Mutating a nanobody against acetolactate synthase

The target, acetolactate synthase from Rhodobacterales (possibly a single domain): MRDTLSFSVLAFAGLGLWAQPTLAAELPNLPSGLVPQLLEEFVEVKPDGIFTYARFRFVAPELSDNASLDYEALADDFLVLCEQYALPKLSDQPEPIDRVIISFSDRAIEFGLSDPDAIQFFEQFTLKSGACIWEQF

The starting nanobody: QVQLVESGGGLVQAGDSLRLSCAASGRTFSIQYLGWFRQAPGKERERVASINLYGSRTDYADSVKGRFTISRDNAKRTLYLQMNTLKPEDTAVYYCAAKDPFARIYWGQGTQVTVSS

This is the structural model for those sequences.
Amino acid sequence: MRDTLSFSVLAFAGLGLWAQPTLAAELPNLPSGLVPQLLEEFVEVKPDGIFTYARFRFVAPELSDNASLDYEALADDFLVLCEQYALPKLSDQPEPIDRVIISFSDRAIEFGLSDPDAIQFFEQFTLKSGACIWEQF
Amino acid sequence: QVQLVESGGGLVQAGDSLRLSCAASGRTFSIQYLGWFRQAPGKERERVASINLYGSRTDYADSVKGRFTISRDNAKRTLYLQMNTLKPEDTAVYYCAAKDPFARIYWGQGTQVTVSS
């Protein structure tokens, strides 16, 4: 199940004081209805000498099956993921982040390798006062 | 391979206008973002303006708002920067930049703009 993301907090009734503490981060519901899965996330410190990027790469096979899920249809999804998923994960990041990149692809692609058949969209944000501010570049 | 080639720079007087062009070659022009950056001597490179694939979203540095206009012609694979009411503070090397589907940035070699008072 590629689309299964879970936060598992289990309390076992038979164990009393023992709780299952491990929770995987849950993806928020997206405005478009897209249900992506996280492929990877990482920080690149100034790969271009200018910007440090925090990248959150998602896979959503639905993009290949539904042409109405185009870039404009996903516009609000990027912001939701930045504010409700990426920001909480970056709170402890010691390196200053210049750009948060949220991306979708219809298939798993190795970062940086060209695939002309793949459907890919991204957006980028700066972080200001605990909010994601859309940044075109 | 992505190639970006700027043109249209030069020496002008304060108050003049210039139009910069950036010709993109290869398959990268289908990517979502193109932008102009500039770097003055002794300063960090800064974003001047950017535009998305559709032309529907543009952004400008505060120092150029109202004076500069970014546009793109996807049929000609060309990015433009119209610079009006130029000031000596606009003196810099101007770089065209593109982001591919992985949001990786590619740079042109730059074109010098010099604004004399």
């Amino acid at each position: 199940m590629r689309d299964t993301l879970s936060f598992s907090v289990l309390a076992f009734a038979g164990l009393g004081l023992w709780a299952q503490p491990t929770l995987a981060a849950e993806l928020p519901n997206l405005p478009s209805g897209l249900v992506p899965q996280l492929l990877e996330e990482f920080v690149e410190v100034k790969p271009d000498g200018i910007f440090t990027y925090a990248r959150f790469r998602f896979v959503a096979p639905e993009l290949s099956d539904n042409a109405s899920l185009d870039y404009e249809a996903l516009a609000d999804d990027f912001l939701v993921l930045c504010e409700q998923y990426a920001l909480p994960k970056l709170s402890d990041q010691p390196e200053p982040i210049d750009r948060v990149i949220i991306s979708f692809s219809d298939r798993a692609i190795e970062f940086g390798l060209s695939d002309p058949d793949a459907i890919q969209f991204f957006e980028q944000f700066t972080l200001k006062s605990g909010a994601c501010i859309w940044e075109q570049f | 391979q992505v190639q970006l080639v700027e043109s249209g720079g030069g020496l002008v007087q304060a108050g003049d206008s210039l139009r910069l062009s950036c010709a993109a070659s290869g398959r990268t022009f289908s990517i979502q973002y193109l932008g102009w950056f500039r770097q003055a001597p002794g300063k960090e490179r800064e974003r001047v303006a950017s535009i998305n694939l559709y032309g529907s979203r543009t952004d400008y540095a505060d120092s150029v708002k109202g004076r500069f206009t970014i546009s793109r012609d996807n049929a000609k694979r060309t990015l433009y920067l119209q610079m009006n009411t130029l000031k000596p503070e606009d003196t810099a090397v101007y770089y065209c930049a593109a982001k591919d589907p992985f949001a990786r940035i590619y740079w042109g070699q730059g074109t010098q703009v010099t604004v004399s008072s």

The site spans target strands carrying Tyr53, Arg55 and Gln120 to Gln124, a helix carrying Tyr71, loop residues Phe111 to Pro116, and the chain's end at Gln136 and Phe137. All structures and binding outcomes here are computed, not measured. Numbering is sequential along each chain, not an antibody scheme. Each candidate mutates the reference, the best nanobody so far, and is compared with it.

1. Nanobody Ser50 (CDR2) hydrogen-bonds to target Gln136 and rests against Phe137, while Asp100 (CDR3) grazes target Phe122. Is Ser50→Ala/Asp100→Tyr positive, negative or null for predicted affinity? Strongly negative, most likely. No reliable pose emerges. Losing the serine hydroxyl or adding a bulky ring could be responsible.

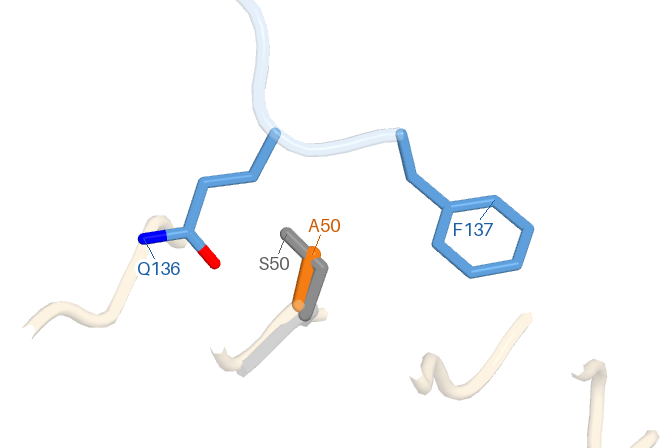
Ser50→Ala overlaid on the reference pose near target Gln136 and Phe137, with the old side chain gray, the new orange and target residues blue. These views use one predicted model apiece and draw its polar contacts as dashes; the text follows the consensus of the predictions, so the two can differ.

2. Tyr33 (CDR1) hydrogen-bonds to target Tyr71 and Glu123 and contacts Phe122, Gln136 and Phe137. Arg104 (CDR3) lies against target Phe111 and bonds to Gly112's backbone. What does Tyr33→Ala/Arg104→Ser do to binding? It is predicted to impair it severely. The pose becomes uncertain, perhaps because short side chains cannot span either patch.

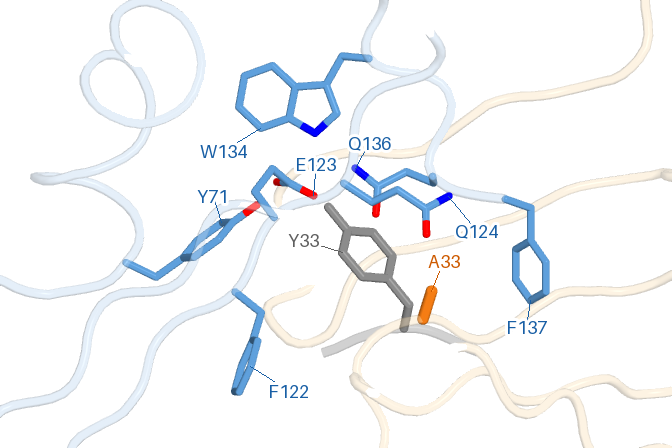
Tyr33→Ala near target Tyr71, Glu123 and Phe137.

3. Gln32 (CDR1) leans on target Phe122 and hydrogen-bonds to its backbone; Arg104 meets target Phe111 and Gly112. Is Gln32→Ala/Arg104→Asn a help, a hindrance or neither? A major hindrance, by prediction. The nanobody cannot be placed with confidence. Both mutations shorten a contacting side chain, so neither can be singled out.

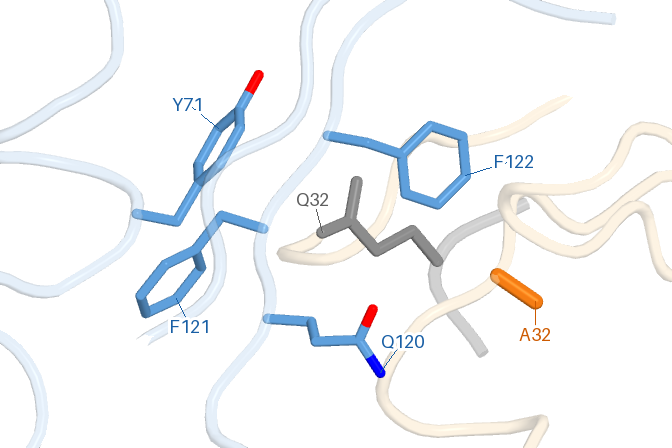
Gln32→Ala near target Phe121 and Phe122.

4. Pro101 (CDR3) contacts target Gln120. Is the modelled effect of Pro101→Met enhancing, neutral or detrimental? Enhancing, and this becomes the reference. Met101 settles against target Phe122 and makes a backbone hydrogen bond to Arg55. Nanobody Tyr33 trades its bond to target Tyr71 for one to Gln124's backbone, and Phe29 reaches target Ser114. A flexible, hydrophobic side chain plausibly suits the aromatic surface, and removing proline may let the loop adjust.

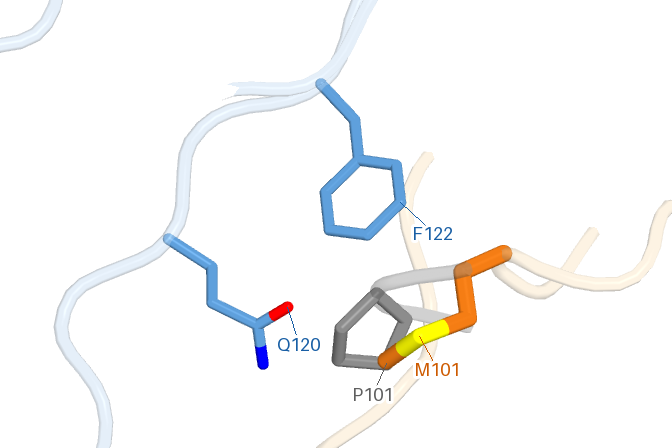
Pro101→Met near target Gln120 and Phe122.

5. Ser50 hydrogen-bonds to target Gln136 and touches Phe137. How does Ser50→Trp rate for predicted affinity? Strongly negative. Tryptophan touches both residues without the hydrogen bond. Nanobody Ile51 and Arg57 lose their backbone bonds to target Gln136, and Lys99 its bond to target Gln124, suggesting that the ring displaces the target's tail.

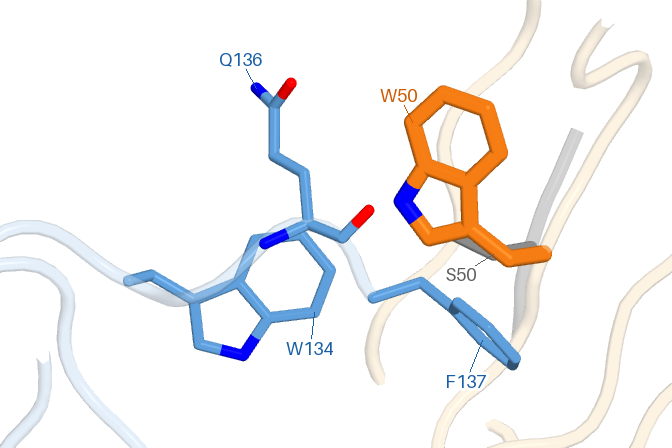
Ser50→Trp near target Trp134, Gln136 and Phe137.

6. Tyr33 hydrogen-bonds to target Glu123 and Gln124's backbone and contacts Gln136 and Phe137. How does Tyr33→Gln affect binding? It is expected to impair it greatly. Glutamine keeps the tail contacts and bonds to target Phe137's backbone, but misses the strand. Nanobody Ile51 and Arg57 also release target Gln136. Tyrosine's long, rigid shape seems necessary to bridge strand and tail.

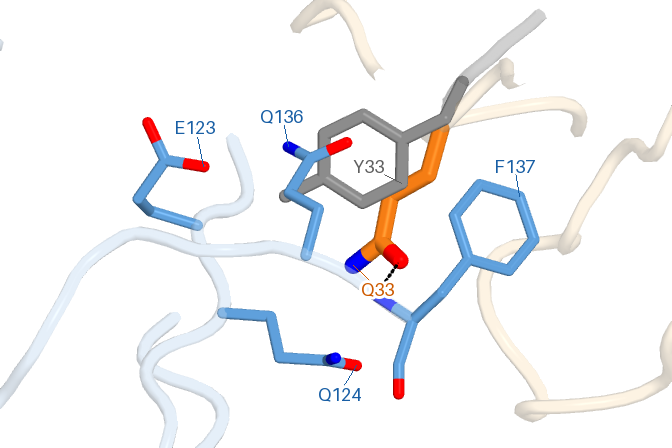
Tyr33→Gln near target Glu123, Gln124 and Phe137.

7. Phe29 (CDR1) rests on target Ser114 and Pro116, and Tyr33 links target Glu123 and Gln124 with the tail. What is the verdict on Phe29→Met/Tyr33→Leu? A serious predicted hindrance. No dependable pose is found. Leucine cannot replace tyrosine's side-chain hydrogen bonding, though losing the Phe29 ring may contribute.

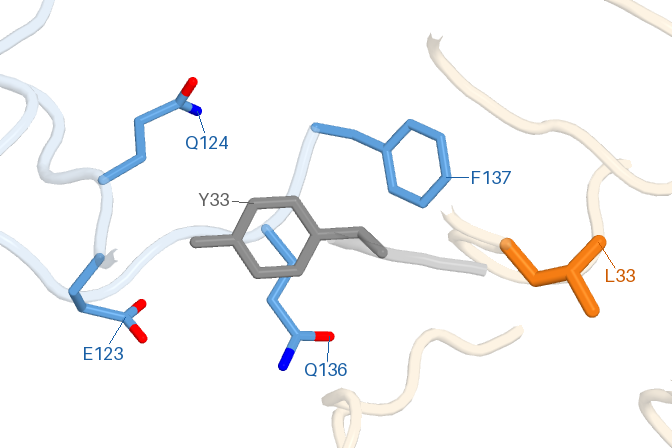
Tyr33→Leu overlaid on the reference pose near target Glu123, Gln124 and Phe137.

8. Phe102 (CDR3) lies against target Phe111 and Gly112. How should Phe102→Asp be classified? Highly detrimental to computed affinity. Aspartate still touches target Phe111 and makes a backbone bond to Arg55, but leaves Gly112, while nanobody Tyr33 loses target Gln124. A small, charged group probably suits this nonpolar patch poorly.

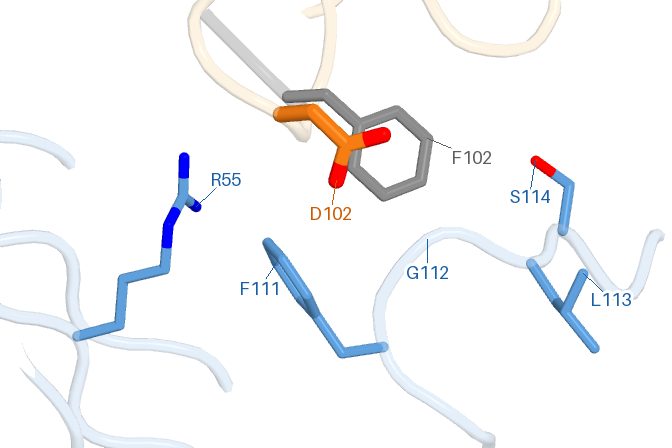
Phe102→Asp near target Arg55, Phe111 and Gly112.

9. Ser30 (CDR1) has no persistent target contact, and Ala103 (CDR3) touches target Tyr53. Is Ser30→Asp/Ala103→Val positive, negative or null? Positive for predicted affinity, and both mutations enter the reference. Asp30 hydrogen-bonds to target Ser114, and Val103 contacts target Pro47 as well as Tyr53. The new polar link, the fuller hydrophobic fit, or both may account for the gain.

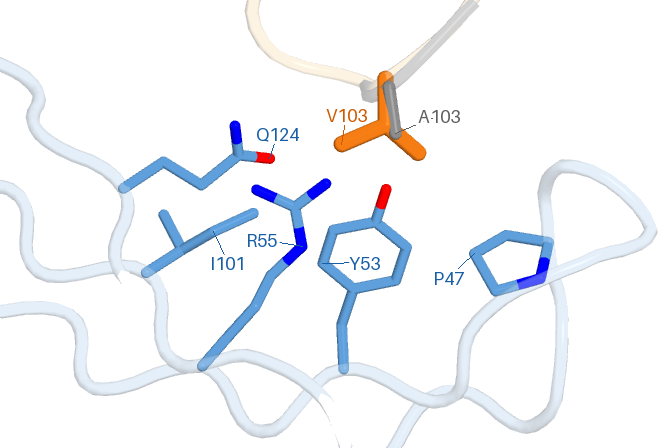
Ala103→Val near target Pro47 and Tyr53.

10. Ser50 retains its hydrogen bond to target Gln136, beside Phe137. What does Ser50→Arg do to binding? It impairs modelled binding severely. No trustworthy pose results, and the likely cause is too little room for a long, charged side chain.

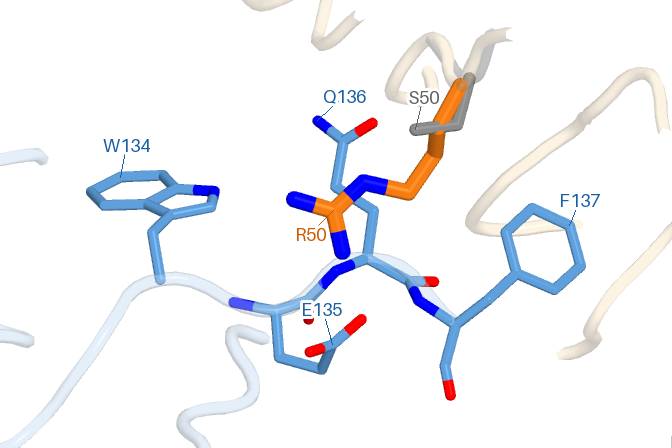
Ser50→Arg overlaid on the reference pose near target Gln136 and Phe137.

11. Ser56 (CDR2) only brushes target Tyr71. Does Ser56→Val help, hinder or do neither? Neither, really, according to the prediction, so the reference stands. Valine sits more fully against Tyr71, and nanobody Tyr54 bonds to target Gln120's backbone. These added contacts bring no evident benefit.

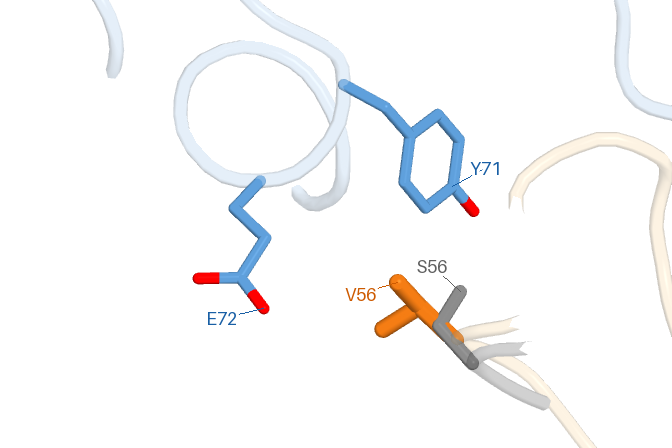
Ser56→Val near target Tyr71 and Glu72.

12. Asp30 hydrogen-bonds to target Ser114, and Ser50 to target Gln136. Is Asp30→Glu/Ser50→Gln enhancing, neutral or detrimental? Detrimental to predicted affinity. Glu30 keeps its bond. Gln50 reaches target Trp134 and bonds to Phe137's backbone, but target Gln136 loses its bonds to position 50, Ile51 and Arg57 of the nanobody. Crowding at 50 is a plausible cause, although this candidate does not isolate it.

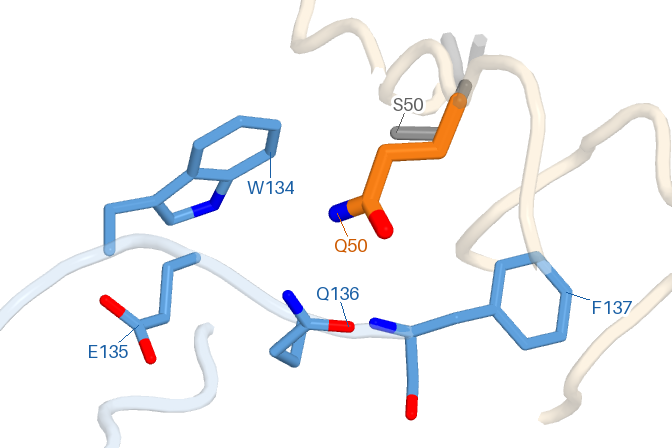
Ser50→Gln near target Trp134, Gln136 and Phe137.

13. Tyr33 spans target Phe122 to Gln124 and the tail, where Ser50 bonds to target Gln136. How does Tyr33→Gln/Ser50→Thr rate? Strongly negative for expected affinity. Both new residues touch target Phe137, and Gln33 bonds to Glu135's backbone, but the hydrogen bonds to target Gln136 disappear. Tyr33→Gln was already damaging alone, so threonine's own effect remains unknown.

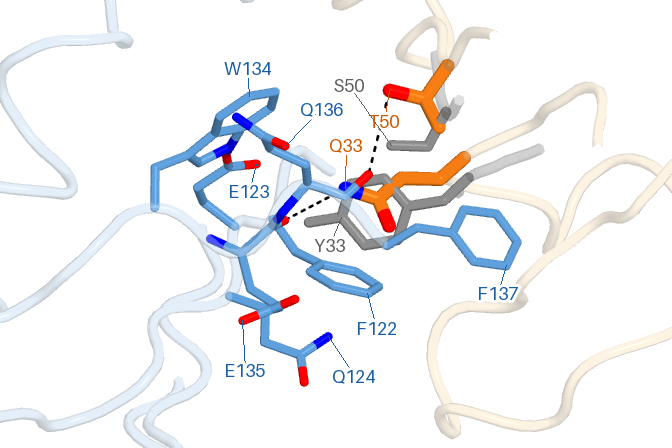
Tyr33→Gln/Ser50→Thr near target Glu123, Glu135, Gln136 and Phe137.

14. Ser50 sits against target Gln136 and Phe137, hydrogen-bonding to the former. How does Ser50→Leu affect binding? It greatly impairs predicted binding. Leucine touches both, yet nanobody Ile51 and Arg57 lose their backbone bonds to target Gln136, and Lys99 its bond to target Phe137. Hydrophobic bulk apparently cannot substitute for a small hydroxyl here.

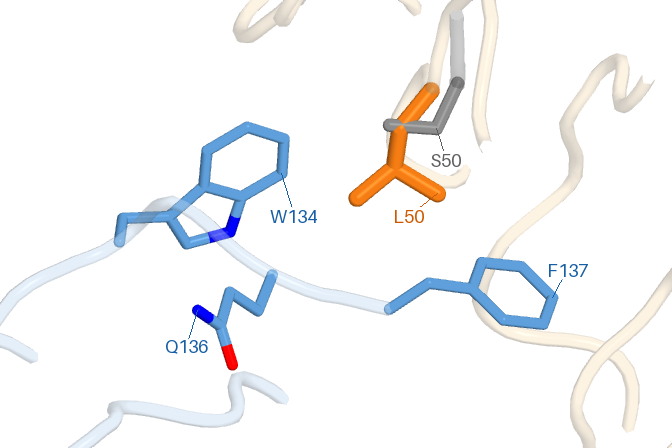
Ser50→Leu near target Gln136 and Phe137.

15. Asp30 hydrogen-bonds to target Ser114, while nanobody Leu53 (CDR2) has no lasting target contact. Is Asp30→Asn/Leu53→Lys a help, a hindrance or neither? A predicted help, and it becomes the reference. Asn30 keeps the bond, and Lys53 makes no regular contact. Nanobody Tyr54 gains a bond to target Gln120's backbone, but that also appeared in candidate 11 without benefit. The contacts leave this gain unexplained.

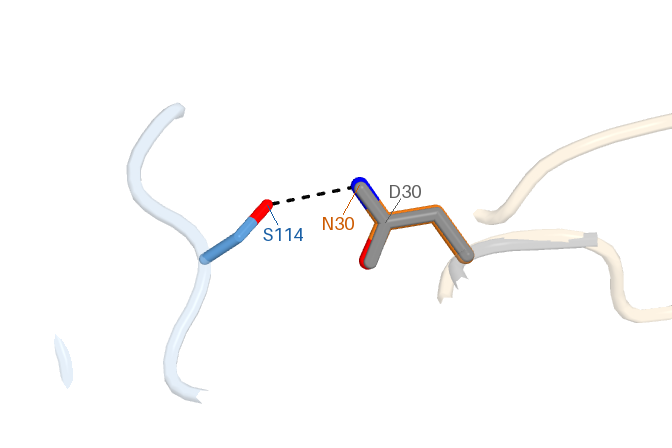
Asp30→Asn beside target Ser114.

16. Asn30 bonds to target Ser114, and Gln32 rests against target Phe122. How should Asn30→Ser/Gln32→Arg be classified? Highly detrimental in the model. Ser30 loses contact, Arg32 merely skims target Tyr71 and Phe122, and the pose shifts. Nanobody framework residues make new contacts while Tyr33 loses target Phe122 and Glu123. Earlier references tolerated Ser30, so arginine is the likelier cause, perhaps through its length and charge.

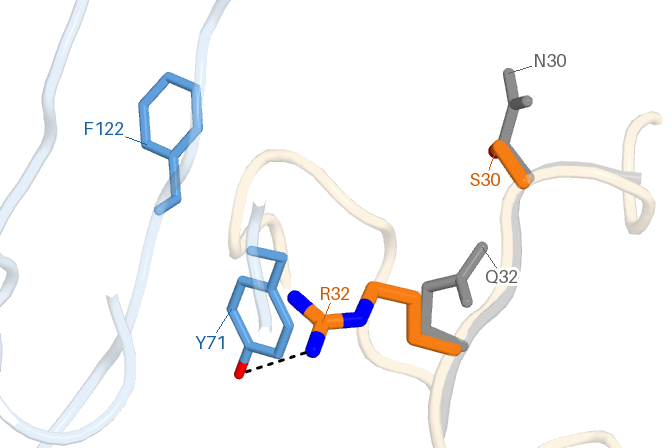
Asn30→Ser/Gln32→Arg near target Tyr71 and Phe122, with the old nanobody overlaid on the new pose.

17. Ser56 now contacts target Tyr71, and Thr58 (CDR2) grazes target Gln136. Is Ser56→Gly/Thr58→Glu positive, negative or null for predicted affinity? Null, most likely, and the reference stays. Gly56 only brushes target Gln136, Glu58 has no consistent partner, and nanobody Asn52 gains a hydrogen bond to target Tyr71. Both mutated positions appear peripheral.

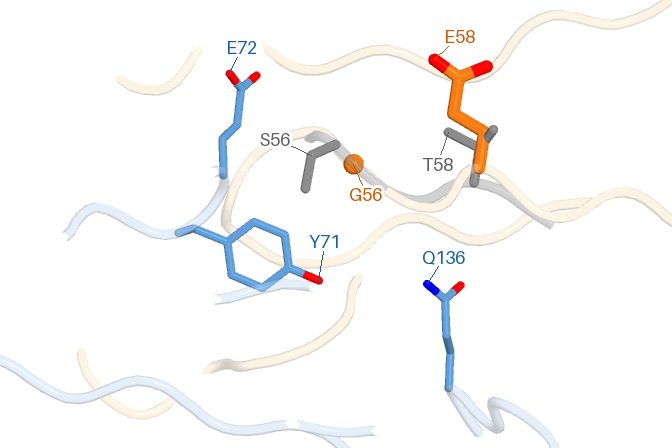
Ser56→Gly/Thr58→Glu near target Tyr71, Glu72 and Gln136.

18. Tyr33 bridges the target's Glu123 strand and its tail. Tyr54 (CDR2) contacts target Tyr71 and Phe121 and bonds to Gln120's backbone. What does Tyr33→Asn/Tyr54→Arg do to binding? It is predicted to impair it severely. Asn33 retains only target Phe137, Arg54 disengages, and the pose shifts, pulling nanobody Phe29, Asn30 and Gln32 from their partners. Losing either aromatic ring could be the cause.

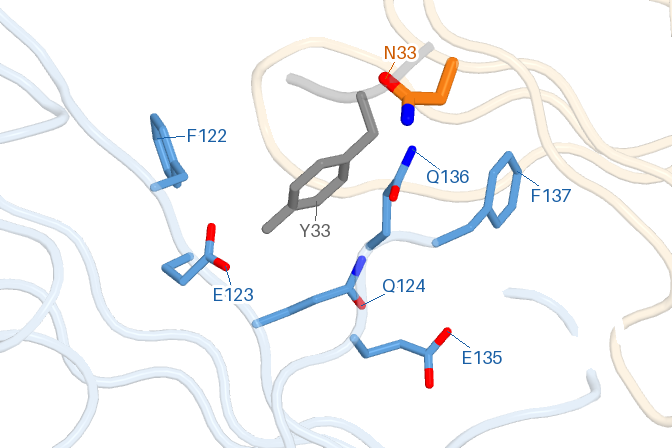
Tyr33→Asn near target Phe122, Glu123 and Phe137.

The best design is candidate 15, carrying Ser30→Asn/Leu53→Lys/Pro101→Met/Ala103→Val relative to the start. Its predicted binding is far better, and its interface is confidently modelled.

Its sequence: QVQLVESGGGLVQAGDSLRLSCAASGRTFNIQYLGWFRQAPGKERERVASINKYGSRTDYADSVKGRFTISRDNAKRTLYLQMNTLKPEDTAVYYCAAKDMFVRIYWGQGTQVTVSS

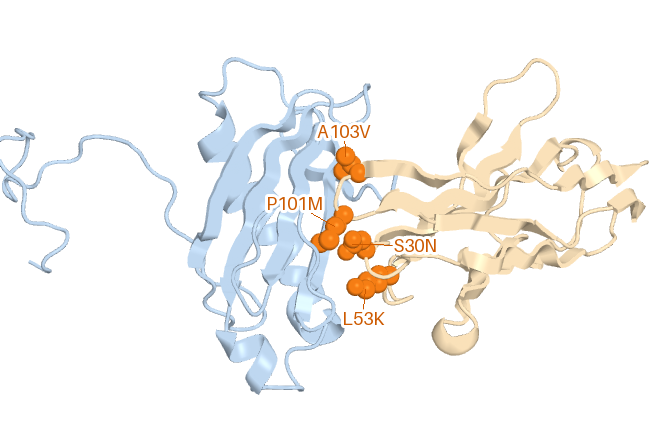
The final complex, with the target pale blue, the nanobody pale orange and side chains that differ from the start as orange spheres.

The predictions favor a nanobody that holds the target's Phe122 to Gln124 strand and its tail together. Tyrosine at 33 bridges them with its ring and hydroxyl. Small, polar serine at 50 bonds to target Gln136, as do the backbones of nanobody Ile51 and Arg57, while Lys99 links target Gln124 and Phe137.

In CDR3, they favor hydrophobic side chains: methionine at 101 against target Phe122, phenylalanine at 102 against target Phe111 and, less certainly, valine at 103 against target Pro47 and Tyr53. Asparagine at 30 offers a hydrogen bond to target Ser114, though it and Lys53 were never tested alone. Position 56 appears tolerant, as perhaps is 58.

The predictions argue against replacing Tyr33, putting bulk at 50 or placing an acid at 102. Phe29, Gln32, Tyr54 and Arg104 are prudent to keep, although each was changed only alongside another mutation.